Q: How does an antibody grip a largely helical surface where aromatic rings lie among charged side chains and exposed backbone? That is the problem posed by this site on a glycosyl hydrolase family protein from rosids.

The target is: MPILWKRTMLALLILSITPRKSDGELEQWCVADEQTPDDELQMALDWACGKGGADCSKIQVNQPCYLPNTVRDHASYAFNSYFQKFKHKGGSCYFKGAAIITELDPSHSSCQYEFHP

The starting Fv is: VH: QVQLQESGPGLVKPSETLSLTCTVSGGSISSGYDDWGWIRQPPGKGLEWIGSIYFNGSIDYNPSLKSRVTISVDTSKNQFSLKMNSMTAADTAVYYCAREGFKRYSSSGGKPNEGLNYWGQGTLVTVSS VL: QSALTQPPSVSGAPGQRVAISCTGSSANIVDGPGLHWYQQLPRTAPKLLIYGNSNRPSGVPDRFSGSQSGTSASLVITGLQPEDEADYFCQSLDNSLQYDVFGTGTKVTVL

This is the structural model for those sequences.
């Protein structure tokens, strides 16, 4: 199997089995797309941490979401921070295709991804 | 190097609609990762942000102007535009288009914002009968 | 009301130091993406002078410097020159409402 197909199949499977909140509200996070190259992720990360108003303090050195120290993981966090802040104010998870919606909480280790109802 | 040029009528009658276009050269609106904005300055007064279209496709407007302003983009012409309805004498101003760029984000550096680093020359719009 | 307040004018002789304050709130100075400064020479478009509180774009002399402390930011011009006579505006993003705010503007006069 191509590695891209396995990543796509896993993402689709994760989305299909993600538990929902009991109040009927669909929990969604905005994360980096697995197929987007690092240089495009970097440009979108630049915008999210800048004008986008994402809380990029969490992906700074010695902060909870710094590790893994990759553009992809940092972009994922920043995209979600922007999305959660602005999803009810016209903000979206578009990022020129660099991001995708997931219903699976992407939090890991010390890194807690934001969710705003 | 990026250059911006405003175009549109210099005179608008009261209650009518202003329509301005900013033509971008030396850069790309559709393939770039920059934000594009409109700013105005009444004669002898300060700068007022009107609104911006962001890299991610969203648009924000100054809340005091939001009800009568529309910003749009024409990627085939590499242009973005401002429409402002119900013009009054208080809307007489120099109108600027501008670009905000971003430096590379660094997890050990500062914020990537670079401010409005390219401005058009401005175009005076007078609201008079 | 403008959320960023500047003194209407400051002045100095050639070679002197002048400082321009920009006072705002936690939402636009502390929590925002950093404060920017623009120089507007007579009858010209504004030009970016300082971004992100203290960074100079290429081509801006090092006699221009910026800083931020609390809800206040400052632009300092050392070695004041006649060509520095201009209007100066601070700018930030109001992080609570996602919109840009310009300061009230300061005219610098070179005596």
């Amino acid at each position: 199997m191509p590695i891209l197909w396995k990543r796509t199949m896993l993402a689709l499977l994760i989305l299909s089995i993600t538990p929902r909140k009991s109040d009927g509200e669909l929990e969604q996070w905005c994360v980096a797309d697995e197929q987007t190259p690092d240089d495009e992720l970097q440009m979108a990360l630049d915008w999210a941490c800048g004008k986008g108003g994402a809380d990029c303090s969490k992906i700074q050195v010695n902060q909870p979401c710094y590790l893994p120290n990759t553009v992809r993981d940092h972009a994922s966090y920043a995209f979600n921070s922007y999305f959660q802040k602005f999803k009810h104010k016209g903000g979206s998870c578009y990022f020129k295709g660099a991001a995708i919606i997931t219903e699976l909480d992407p939090s890991h280790s010390s890194c807690q991804y934001e969710f705003h109802p | 190097q990026v250059q911006l040029q405003e175009s549109g009528p210099g005179l608008v009658k009261p209650s009518e609609t202003l329509s301005l276009t900013c033509t971008v050269s030396g850069g790309s609106i559709s393939s770039g990762y920059d934000d594009w904005g409109w700013i105005r300055q009444p004669p002898g007064k300060g700068l007022e942000w009107i609104g911006s279209i962001y890299f991610n496709g969203s648009i924000d407007y100054n809340p005091s102007l939001k009800s009568r302003v529309t910003i749009s983009v024409d990627t085939s012409k590499n242009q973005f535009s401002l429409k402002m309805n119900s013009m009054t004498a208080a809307d007489t101003a120099v109108y600027y288009c501008a670009r905000e760029g971003f430096k590379r984000y660094s997890s050990s550096g500062g914020k990537p914002n670079e401010g409005l680093n390219y401005w058009g020359q401005g175009t005076l719009v007078t609201v008079s009968s | 009301q403008s959320a960023l307040t500047q003194p209407p004018s400051v002045s100095g002789a050639p070679g002197q130091r002048v400082a321009i304050s920009c006072t705002g709130s936690s939402a636009n100075i502390v929590d925002g993406p950093g404060l920017h400064w623009y120089q507007q020479l007579p009858r010209t478009a504004p030009k970016l002078l300082i971004y992100g509180n203290s960074n100079r774009p290429s081509g801006v002399p090092d006699r221009f410097s910026g800083s931020q402390s609390g809800t206040s930011a400052s632009l300092v011009i050392t070695g004041l020159q006649p060509e520095d006579e201009a209007d100066y505006f601070c700018q930030s993003l109001d992080n609570s409402l996602q919109y840009d705010v310009f300061g009230t503007g300061t005219k610098v006069t070179v005596l």

A: It needs to match both shape and polarity. Every structure here is computed, and each gain, loss or tie is likewise an estimate rather than a measurement. H: and L: mark the binder's heavy and light chains, unprefixed residues belong to the target, and numbering runs sequentially along each chain.

Q: Each step is compared with the incumbent, the best design so far. What does L:Q98->F do in CDR-L3?

A: Predicted binding is essentially unchanged. Glutamine lies against F86 and hydrogen-bonds to the K51 backbone; phenylalanine keeps only the F86 contact. Elsewhere, H:Y33 meets E40 and H:N56 meets F95, perhaps offsetting the lost bond. A tie leaves the incumbent in place.

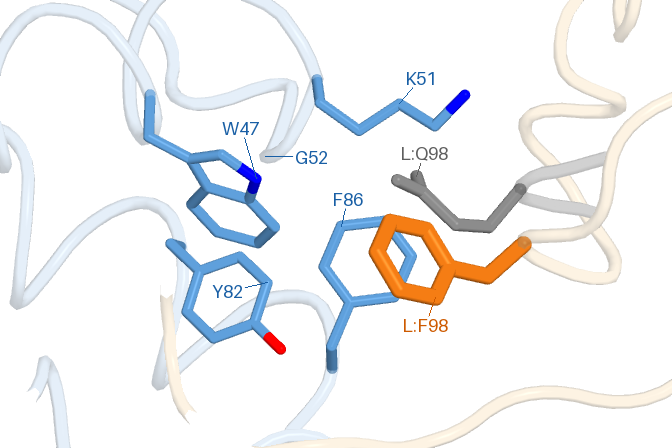
L:Q98->F, with the old side chain gray, the new one orange, and target residues including K51 and F86 blue. These views use one predicted model apiece and draw its polar contacts as dashes; the text counts only contacts that most of the models share.

Q: What about H:Y33->V in CDR-H1 together with H:P112->K in CDR-H3?

A: The pair comes out far behind in the prediction. In the incumbent, the tyrosine covers M43 and A44, while the proline nestles against D46, C49 and G50. The variant has no reliable pose. Valine may reach too little and lysine may crowd the helix, but their effects cannot be separated.

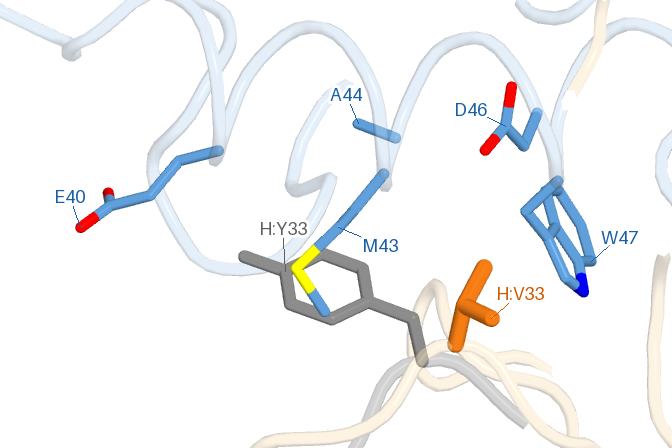
H:Y33->V near target E40, M43, A44 and W47.

Q: And L:Q98->N, a shorter amide?

A: It is predicted to be harmless, with no gain to keep. Asparagine still touches F86 but loses the bond to the K51 backbone. Both replacements here give up that bond, so it appears dispensable.

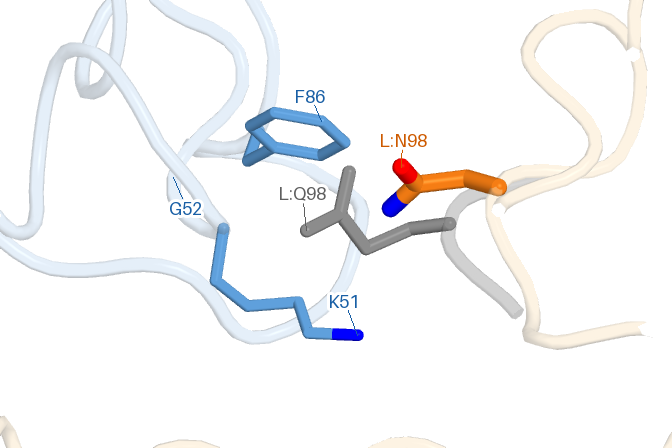
L:Q98->N beside target K51, G52 and F86.

Q: How do H:S31->D in CDR-H1 and H:F55->I in CDR-H2 fare together?

A: They underperform in silico. The serine only grazes K96, whereas the phenylalanine sits among A44, W47, F95 and K96. Removing a broad ring from that largely hydrophobic patch is a plausible cause, though the variant cannot be placed with confidence and the aspartate may contribute.

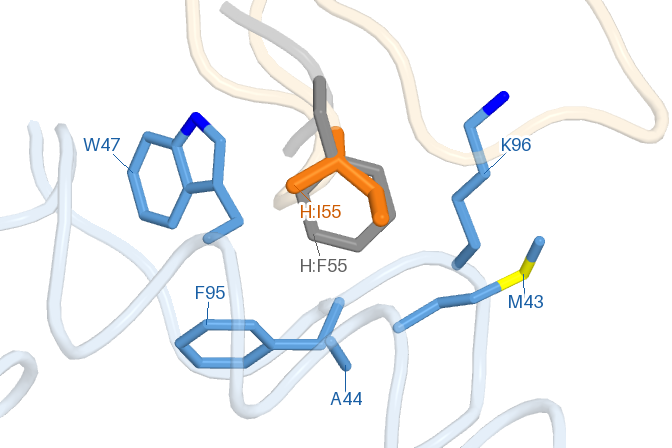
H:F55->I among target A44, W47, F95 and K96.

Q: What follows from H:K111->F in CDR-H3?

A: It comes out about level in the prediction. Lysine and phenylalanine each just brush C49, so exchanging charge for a ring changes little at the interface.

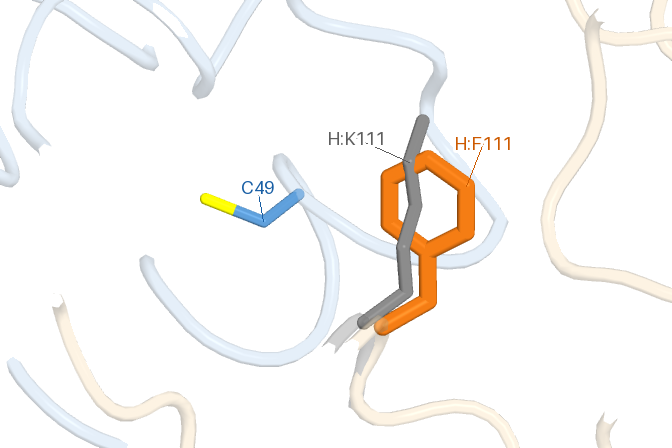
H:K111->F with target C49.

Q: Suppose H:S106->I is combined with H:P112->K, both in CDR-H3?

A: Predicted binding is greatly reduced, and no dependable pose emerges. The serine bonds to Q60 through its backbone, which isoleucine could in principle also do. Both steps that put lysine in the proline's place against D46, C49 and G50 fall far behind, casting suspicion on it without isolating it.

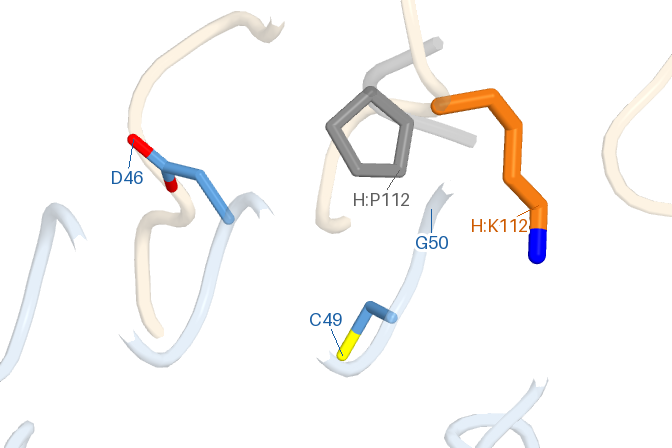
H:P112->K, with the variant laid onto the earlier design's pose, beside target D46, C49 and G50.

Q: In the same loop, what of H:F102->W with H:N113->V?

A: The pair roughly ties with the incumbent in silico. Phenylalanine spans D46, W47, G50 and K51, while the larger tryptophan retains only D46. Valine rests on G50 as asparagine does, and H:E100 gains packing against K51, which may compensate.

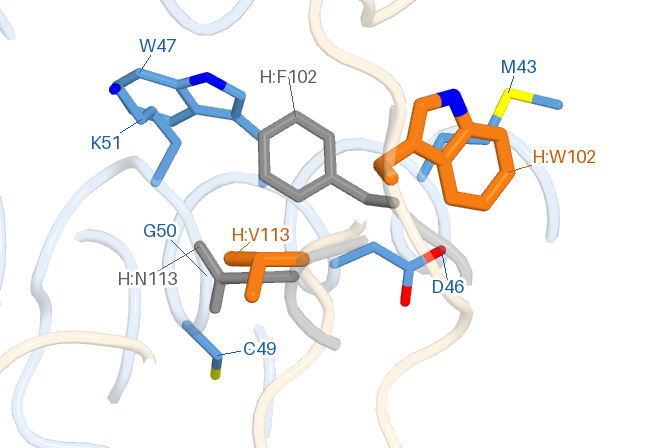
H:F102->W and H:N113->V near target D46, W47, G50 and K51.

Q: What happens with H:I29->T in CDR-H1?

A: Predicted binding stays about the same. Either side chain lies at the fringe, scarcely reaching K96. H:N56 picks up a contact with F95, to no evident benefit.

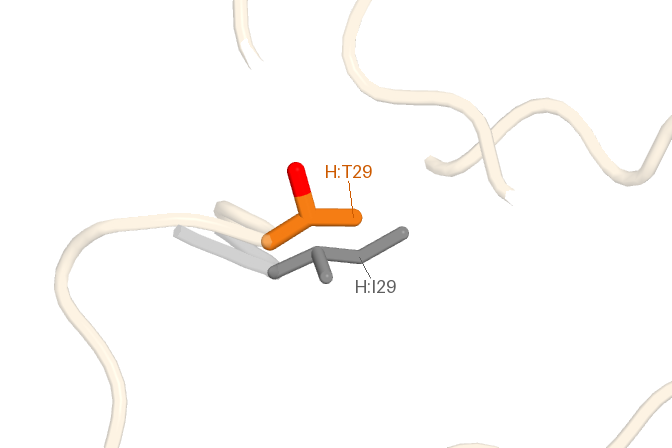
H:I29->T, with no target residue close enough to draw.

Q: And H:D35->G, also in CDR-H1?

A: This is predicted to be harmless, though no better. Aspartate touches W47 and hydrogen-bonds to it; glycine makes no lasting contact. H:F55 also loses A44, H:N56 loses W47, and the H:E100 salt bridge to K51 disappears. However, H:Y33 gains W47, K96 and a bond to the F95 backbone, so rearrangement may absorb the losses.

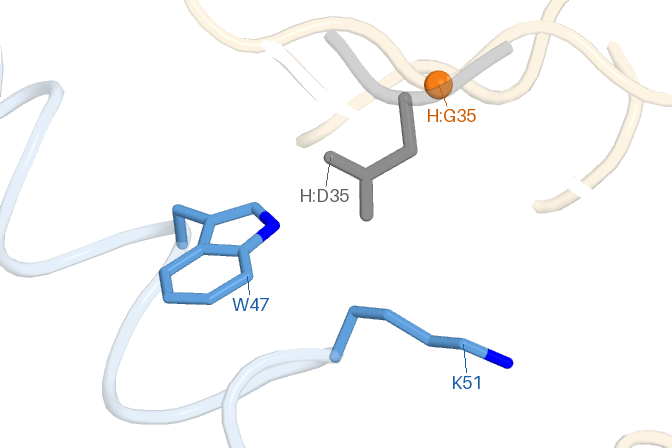
H:D35->G beside target W47 and K51.

Q: How does H:P112->Y do on its own?

A: It is predicted to be harmful. A large aromatic replaces the compact ring lying against D46, C49 and G50. The new pose is too uncertain to read, but a shortage of room is a reasonable inference.

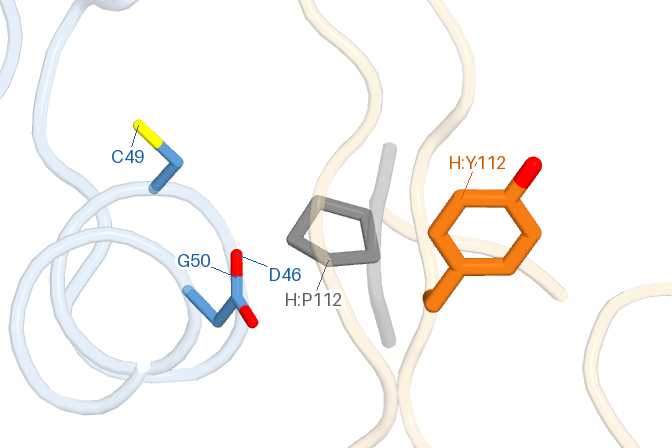
H:P112->Y with target D46, C49 and G50.

Q: What is the result of H:R104->W in CDR-H3?

A: It underperforms by a wide margin in silico. Arginine lies along Q42, and tryptophan yields no trustworthy pose. That contact alone hardly explains so large a drop; flexibility, or positive charge near the acidic D46, may matter.

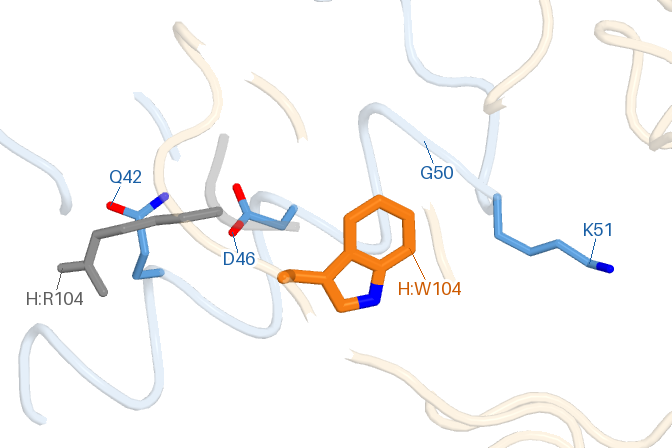
H:R104->W near target Q42, D46, G50 and K51.

Q: What about H:N56->T in CDR-H2 with H:K111->Y in CDR-H3?

A: This pair comes out ahead in the prediction and replaces the starting design as incumbent. Asparagine contacts W47 and bonds to Y82; threonine keeps W47 and trades that bond for contact with F95, which may suit its methyl group. The new tyrosine, like the lysine, only skims C49, while H:Y33 gains K96. Neither mutation can be credited alone.

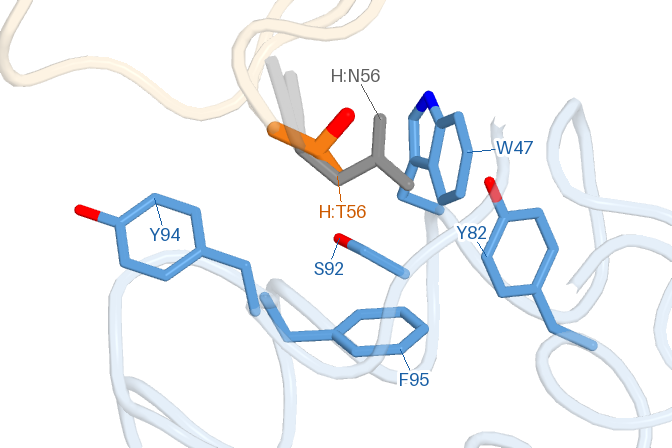
H:N56->T among target W47, Y82 and F95.

Q: On that background, what does L:P33->H do in CDR-L1?

A: Predicted binding is improved, and the mutation is carried forward. Proline has no consistent contact, whereas histidine settles against G53. Glycine leaves its backbone accessible, which probably suits a flat ring. L:Q98 also gains a hydrogen bond to the K89 backbone.

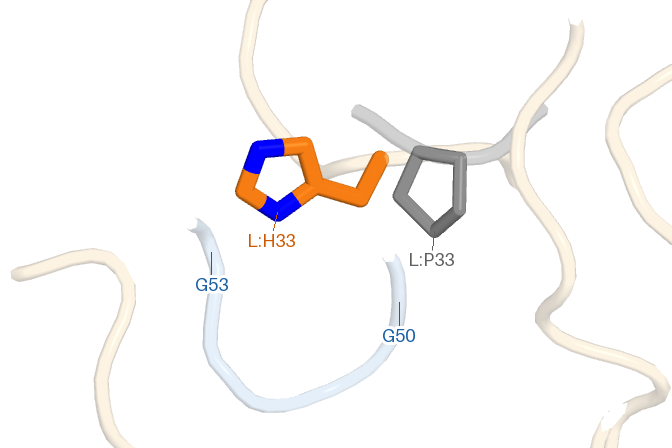
L:P33->H beside target G50 and G53.

Q: And H:P112->G in CDR-H3?

A: It outperforms the incumbent in silico and is kept. Glycine gives up proline's packing on D46, C49 and G50, merely grazing the latter two, but the loop's other contacts shift. H:R104 loses a bond to Q42 and gains contact with D46. H:Y105 leaves C56 and bonds to the I59 backbone, and the H:G109 backbone bonds to Q60. A small, flexible residue may let the loop settle, consistent with the setbacks involving tyrosine and lysine here.

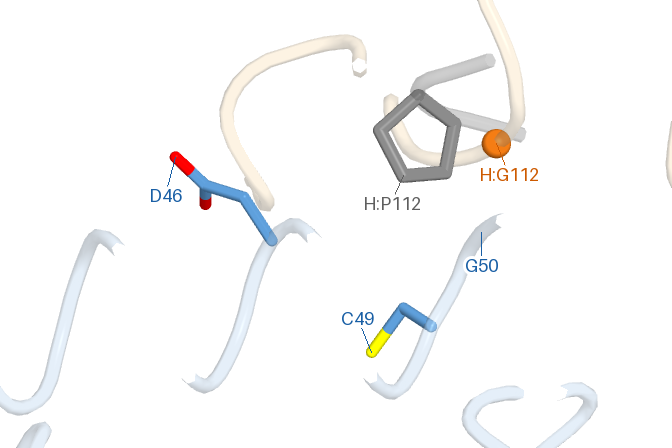
H:P112->G near target D46, C49 and G50.

Q: What does H:S107->G do in that loop?

A: Predicted binding is about unchanged, so serine stays. Glycine preserves the backbone-to-backbone bond with V61 but loses Y66. H:Y105 exchanges its Q60 bond for bonding and packing with H74, and L:Q98 stops leaning on K89. These changes seem to balance.

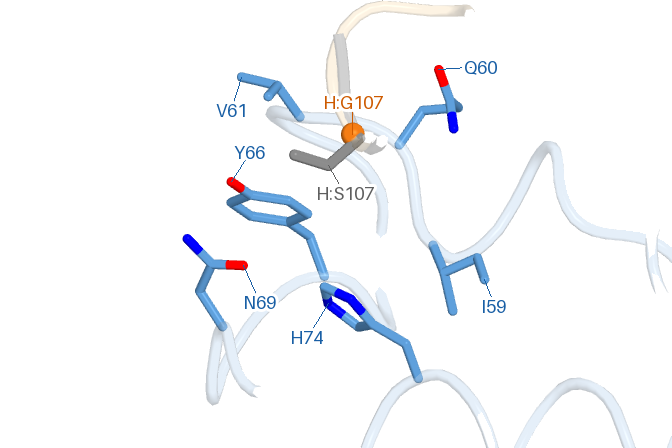
H:S107->G with target Q60, V61, Y66 and H74.

Q: Which design is best overall?

A: The one carrying H:N56->T, H:K111->Y, H:P112->G and L:P33->H. It comes out far ahead of the start in the prediction, with a confidently modelled interface. There H:Y111 lies against C49, C56 and Q60 and bonds to the S57 backbone.

Its sequence is: VH: QVQLQESGPGLVKPSETLSLTCTVSGGSISSGYDDWGWIRQPPGKGLEWIGSIYFTGSIDYNPSLKSRVTISVDTSKNQFSLKMNSMTAADTAVYYCAREGFKRYSSSGGYGNEGLNYWGQGTLVTVSS VL: QSALTQPPSVSGAPGQRVAISCTGSSANIVDGHGLHWYQQLPRTAPKLLIYGNSNRPSGVPDRFSGSQSGTSASLVITGLQPEDEADYFCQSLDNSLQYDVFGTGTKVTVL

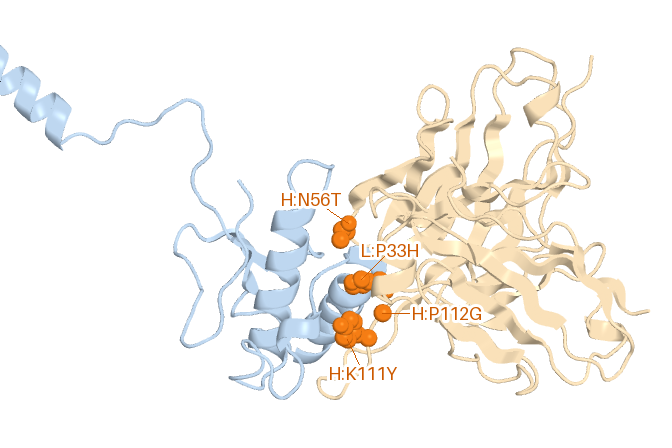
The whole final complex, with the target pale blue, the binder pale orange, and side chains that differ from the start as orange spheres.

Q: What does this target want from a binder?

A: The predictions favor aromatic cover around M43, A44, W47 and F95, supplied by H:Y33, H:Y54, H:F55 and H:F102, with the acidic L:D100 facing K51. In CDR-H3, they favor keeping H:R104 by Q42 and D46, H:Y105 against L45, C49 and I59, and backbone bonds to Q60 and V61. They also favor tiny H:G112, the L:H33 ring against G53, and H:T56 with H:Y111 as a pair.

H:I29, H:D35, H:S107 and L:Q98 tolerate the replacements tried. The predictions argue against bulk at H:112 and tryptophan at H:104 and, less certainly because those mutations come paired with others, against shrinking H:Y33 or H:F55.